# Minibinder swaps against a Colletotrichum SnoaL-like protein

A tryptophan on a β-strand, with an arginine and an aspartate nearby, marks the binding site on this SnoaL-like domain-containing protein from Colletotrichum. All structures and outcomes here are computed predictions, not measurements.

Target sequence: MDRLAATEGVEPHDSYSRMEPFSASETAIERDLRLRIRDFYRTSDRRDQDERWLDFYTPGARAKVGAQEGETRENIRQLRTAMWSTVSARKHWLTSVVGSATEKGVHVMLRGGVRRKGLDGSEDVFSWAGSAEWVRQDGEWRMDAYRVWLDPWTEIEGELPAVSHF

Starting binder: SDEDKKERKKLIKIVDKKLKKLPKNTERLEYYMAVLLIYKQNKNLTDKEIKELIKFLKRVLKYIEVYEKNGGKEDVKL

Folding the sequences together gives this model.
């Protein structure tokens, strides 16, 4: 099977991967979902990928990122538009990914960072934690719910991880 | 190291106990609880990740102490 042909431009070791084997706990995240999560953050960081980004959600999904929230794909699109309105570039990376089986899929908890470049050339970095309820829909993994808690503590410390580069 | 693993275990217990007593009334407290949950579920931490967790736990403990002294207001910066 050749997944590289189905995943445009994705390197096996690309910077969006934090998929170290985590816990052999009862809730291991299967490979297809791990690749889907990696693709979500790669897509999230590309400005002109709205329809592909929205495809990571179920039609009735709920999302909240910091103080901004939306329900249904239509309102989640507006959330994405708002998030891009002040930045020219952004880059997520993952430092931890943990899954727990649920009745309908997998609840995934995530930890990572995001680096942003503002339209004025400024930069900031946030640490964040996330919660995602992944379910199977129409043969694909999609989120029914996505929540991100942002650490408002913005500080560019000396070293950023290598995966934080644009 | 064995010393780091002992310190992590001690600090997790202290921080977890203190966080459970606090109301979830701020974004930052919710963030800390989410991150702690992630670490508690991850059975495969590297030695480097254990050191990072220890730093995180100490930062959370310091924040909680200041938060409590400031009457439960979030505006306190560490």
């Amino acid at each position: 099977m050749d997944r590289l042909a189905a995943t445009e431009g994705v390197e096996p070791h690309d910077s969006y991967s934090r998929m170290e084997p985590f816990s052999a706990s009862e809730t291991a995240i299967e490979r297809d979902l791990r690749l889907r999560i990696r693709d979500f953050y790669r897509t999230s960081d590309r400005r002109d990928q709205d329809e592909r980004w929205l495809d990571f959600y179920t039609p009735g999904a709920r999302a909240k990122v910091g103080a901004q929230e939306g329900e249904t794909r239509e309102n989640i699109r507006q959330l994405r538009t708002a998030m891009w309105s002040t930045v020219s570039a952004r880059k997520h990376w993952l430092t931890s990914v943990v899954g727990s089986a649920t009745e309908k899929g997998v609840h995934v908890m995530l930890r990572g960072g995001v680096r942003r470049k503002g339209l004025d050339g400024s930069e900031d970095v946030f640490s964040w934690a996330g919660s995602a309820e992944w379910v199977r829909q129409d043969g694909e993994w999609r989120m029914d719910a996505y929540r991100v808690w942002l650490d408002p503590w913005t500080e560019i410390e000396g070293e950023l991880p290598a995966v934080s580069h644009f | 190291s064995d010393e780091d693993k002992k310190e992590r275990k001690k600090l997790i217990k202290i921080v977890d106990k203190k966080l459970k007593k606090l109301p979830k009334n701020t974004e930052r407290l919710e963030y800390y609880m989410a991150v702690l949950l992630i670490y508690k579920q991850n059975k495969n931490l590297t030695d480097k990740e254990i050191k990072e967790l220890i730093k995180f736990l100490k930062r959370v403990l310091k924040y909680i102490e200041v938060y409590e002294k400031n009457g439960g207001k979030e505006d306190v910066k560490l």

The binder lays helix 2 across the target's strands, including that tryptophan, Trp149. Each mutant is made from, and compared with, the best design so far, called the baseline.

## 1. E30I

Isoleucine replaces binder Glu30 in helix 2, which forms a salt bridge with target Arg147 and both hydrogen-bonds to and rests against Trp149. The mutant ranks far lower, and the binder can no longer be placed with confidence. Isoleucine offers neither charge nor side-chain hydrogen bonding, which probably explains the loss.

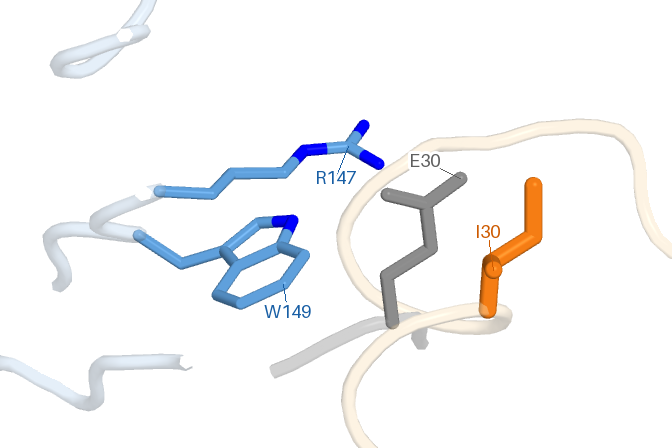
E30I beside target Arg147 and Trp149, with the old side chain gray, the new one orange and target residues blue. Dashes in these pictures mark polar contacts in a single prediction; the text counts only contacts that most of the models share.

## 2. E27I

Binder Glu27, a turn earlier, pairs with target Arg147, leans on Trp149 and hydrogen-bonds to the Leu150 backbone. Swapping it for isoleucine is expected to reduce affinity. Ile27 only grazes Leu150, suggesting that a branched hydrocarbon cannot stand in for the carboxylate's polar links.

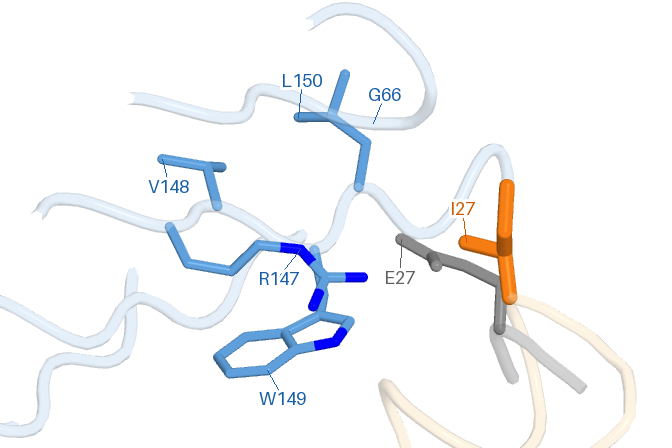
E27I with target Arg147, Trp149 and Leu150.

## 3. E49Q

This swap neutralizes binder Glu49, a helix 3 residue with no lasting target contact. The mutant ranks lower. Gln49 does not engage the target either, but the binder shifts and its Glu30 stops resting against target Trp149. The effect seems indirect, perhaps through the binder's charge balance.

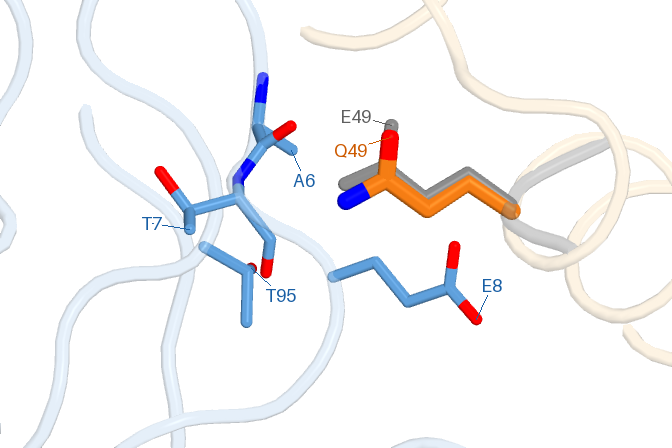
E49Q with target Ala6, Thr7, Glu8 and Thr95, the old binder overlaid on the new pose.

## 4. E27W

Tryptophan takes the place of binder Glu27, the partner of target Arg147, Trp149 and Leu150. The swap is predicted to diminish binding. Trp27 finds no stable hold on the target. As with isoleucine, the likely cost is the missing carboxylate, and extra nonpolar surface does not repay it.

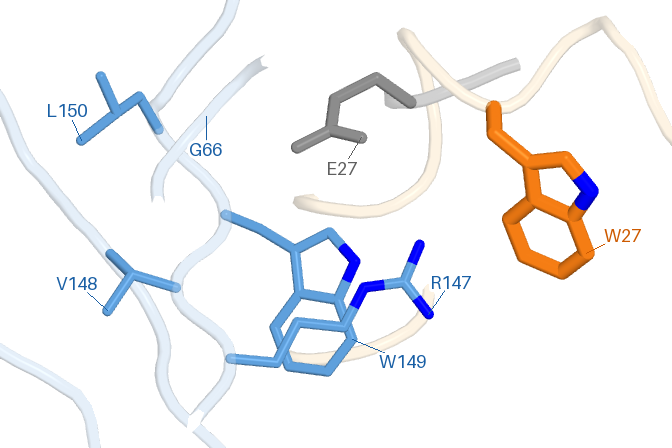
E27W with target Gly66, Arg147, Trp149 and Leu150.

## 5. N44T

Binder Asn44, a loop residue without a regular target partner, becomes threonine. The ranking is essentially unchanged, so the baseline stays. The binder shifts and Thr44 settles against target Glu26, a contact that apparently brings little net benefit.

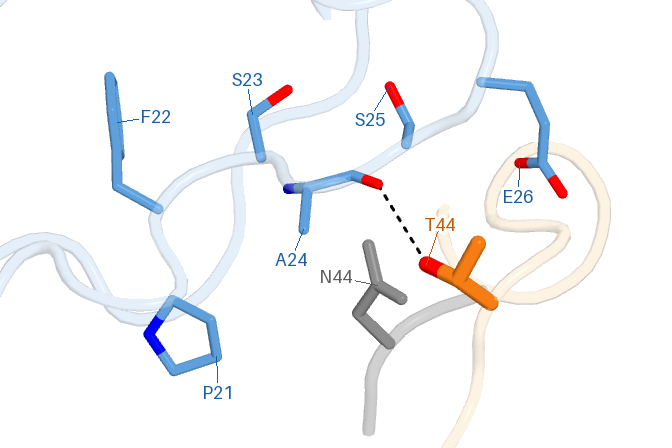
N44T with the target stretch from Pro21 to Glu26.

## 6. Y31T

Binder Tyr31 in helix 2 spreads over target Ser127, Trp128, Ala129, Trp149 and Asp151. Threonine here is expected to reduce affinity sharply. No reliable pose emerges, probably because a short, β-branched side chain cannot cover the ring's footprint and suits a helix less well.

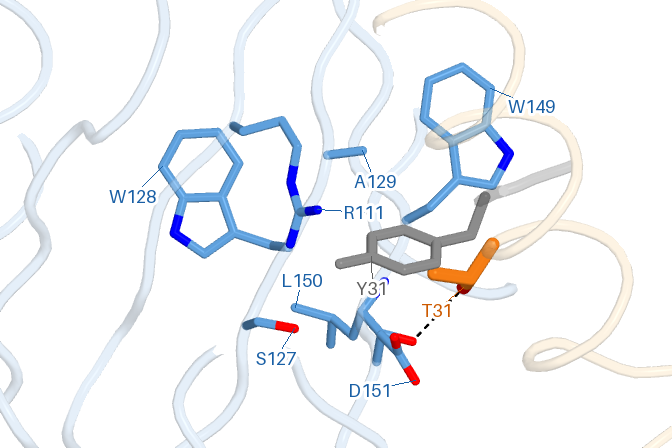
Y31T with target Ser127, Trp128, Ala129, Trp149 and Asp151.

## 7. Y39T

Threonine replaces binder Tyr39, which lies along target Arg111 from helix 2 and hydrogen-bonds to it. Predicted binding holds about level, and the swap is not kept. Thr39 loses touch with the target and the pose moves, so this tyrosine's contacts appear dispensable.

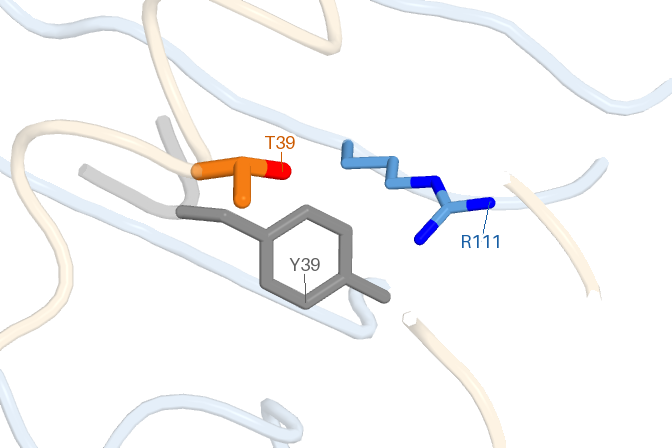
Y39T with target Arg111.

## 8. N42E

Binder Asn42, in the loop after helix 2, only brushes target Val98. Changing it to glutamate is predicted to boost binding, and this mutant becomes the baseline. Glu42 hydrogen-bonds to target Ser25 and Ser96, plausibly because the longer side chain brings good acceptors within reach. Elsewhere, binder Ile38 gains contact with target Val98, while binder Val35 parts from target Arg111.

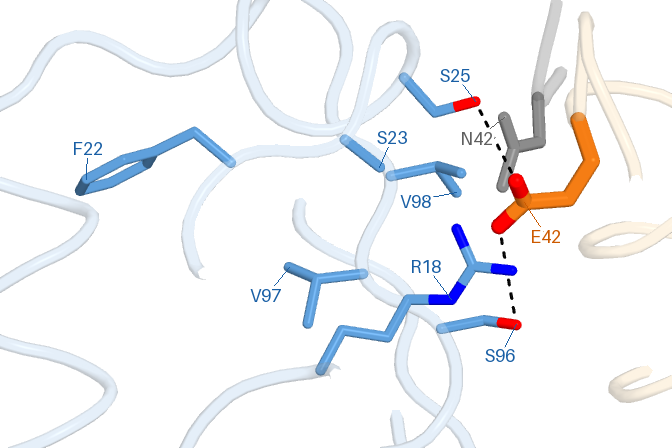
N42E with target Ser25, Ser96 and Val98.

## 9. R59W

Binder Arg59 in helix 3, which in this baseline rests on target Trp153, becomes tryptophan. The mutant ranks about the same and is set aside. Trp59 makes no persistent contact, and binder Leu78 also leaves Trp153, suggesting that these contacts with Trp153 contribute little.

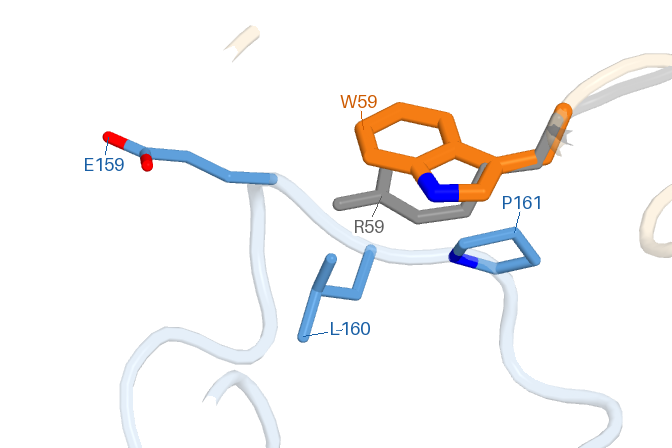
R59W with target Glu159, Leu160 and Pro161, the old binder overlaid on the new pose.

## 10. F56M

Methionine replaces binder Phe56, a helix 3 residue with no consistent target contact. The swap is predicted to diminish binding greatly, and the binder's placement becomes uncertain. Interface contacts do not explain this; the ring may support the binder's own fold.

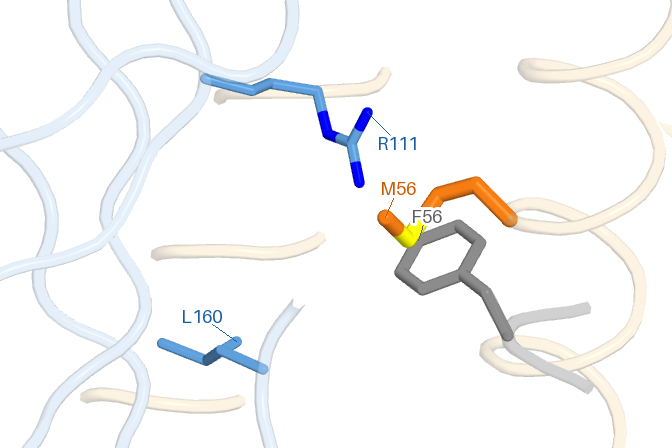
F56M with target Arg111 and Leu160.

## 11. F56V

The same binder residue, Phe56, still without a target partner, now becomes valine. This mutant ranks far lower. Val56 does not engage the target, and binder Ile38 loses contact with target Val98. Since neither flexible methionine nor compact valine substitutes, aromatic bulk may be what holds helix 2 in position.

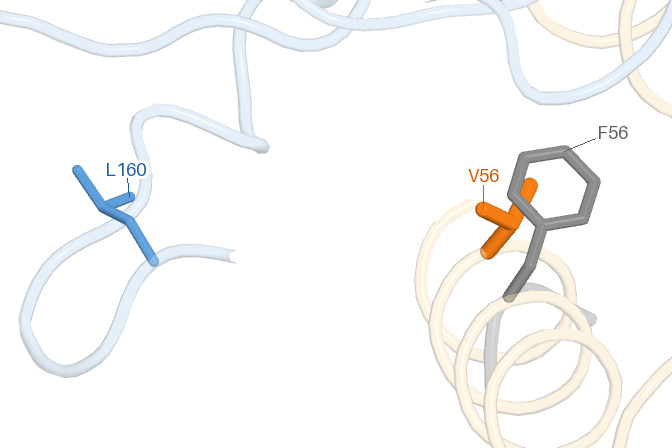
F56V with target Leu160.

## 12. L53N

Binder Leu53 in helix 3, which has no sustained target contact, becomes asparagine. The swap is expected to enhance affinity and joins N42E in the baseline. Asn53 just reaches target Arg111, while binder Tyr39 loses its hydrogen bond to that arginine and binder Leu78 leaves target Trp153. A polar neighbor may suit Arg111, but these contacts do not clearly account for the gain.

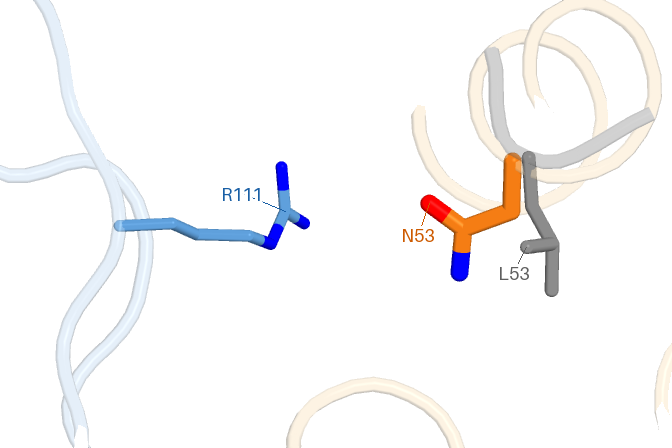
L53N with target Arg111.

## 13. Y31S

Serine replaces binder Tyr31, which now covers target Trp128, Ala129, Trp149 and Asp151. The mutant ranks lower. Ser31 only skims Ala129 and Trp149, while binder Val35 and Phe56 meet target Arg111 and binder Tyr39 withdraws from it. As with threonine, losing the ring's broad coverage is the likely cause.

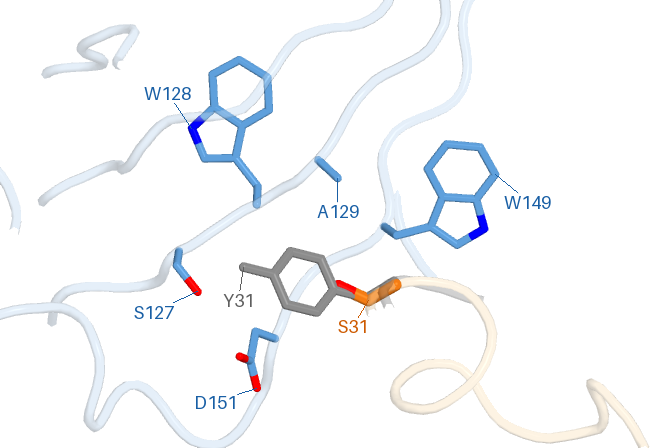
Y31S with target Trp128, Ala129, Trp149 and Asp151.

## 14. R28T

Binder Arg28 in helix 2 lies against target Trp153. Swapping it for threonine leaves predicted affinity about unchanged, and the baseline stands. Thr28 lightly touches target Pro152, and binder Arg59 gains a salt bridge with target Asp151, which may offset any loss.

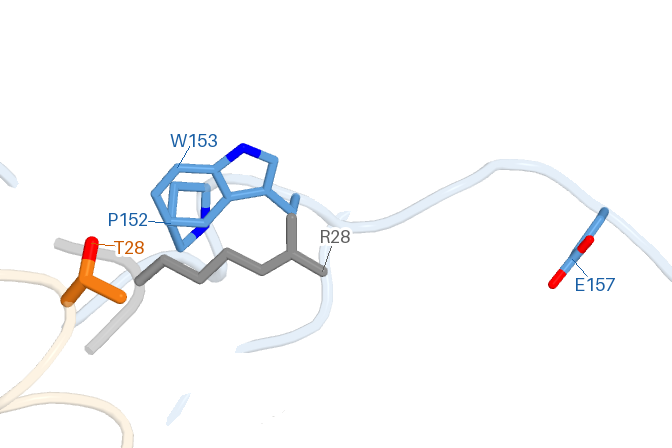
R28T with target Pro152, Trp153 and Glu157.

## 15. A34M

Methionine replaces binder Ala34, which sits against target Trp149 from the middle of helix 2. The mutant ranks roughly level and is not carried forward. Met34 reaches target Met109 as well as Trp149, but binder Glu27 and Ile38 lose contact with target Gly66 and Val98, respectively. The gain and losses may cancel.

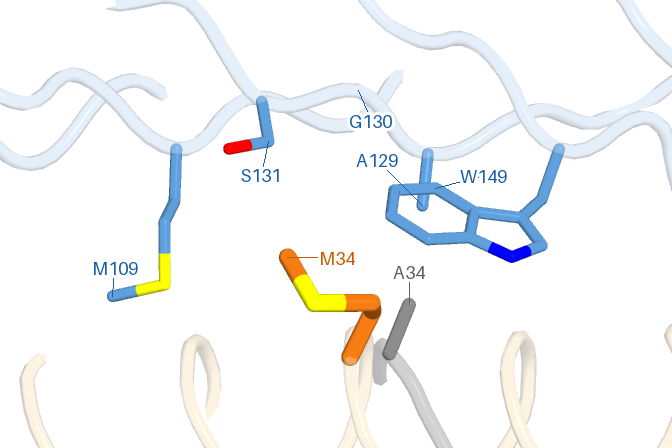
A34M with target Met109 and Trp149.

## The best design and what the target favors

The best design carries N42E and L53N and ranks far higher than the start. In its confidently modelled interface, binder Glu42 hydrogen-bonds to target Ser96 and forms a salt bridge with Arg111, while binder Arg59 pairs with target Glu157 and Glu159.

Final binder: SDEDKKERKKLIKIVDKKLKKLPKNTERLEYYMAVLLIYKQEKNLTDKEIKENIKFLKRVLKYIEVYEKNGGKEDVKL

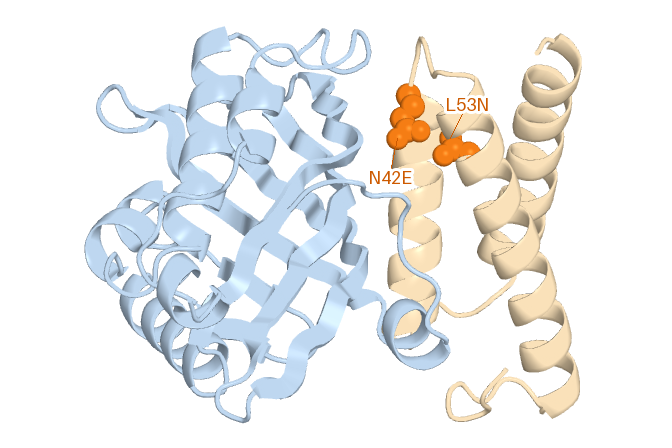
The final complex, with the target pale blue, the binder pale orange and the N42E and L53N side chains as orange spheres.

The predictions favor a helix built around target Trp149, with glutamates at binder positions 27 and 30 facing target Arg147 and a broad aromatic ring at 31 covering the strands. Binder Leu37 and Ile38 add nonpolar contact around target Met109, though neither is varied here. Beyond that helix, the predictions favor glutamate at binder position 42, asparagine over leucine at 53, and keeping Glu49 and Phe56, which seem to act indirectly.

Binder positions 28, 34, 39, 44 and 59 each tolerate the swap tried, without benefit. The changes to avoid are nonpolar replacements at 27 or 30, small side chains at 31, glutamine at 49 and loss of the ring at 56.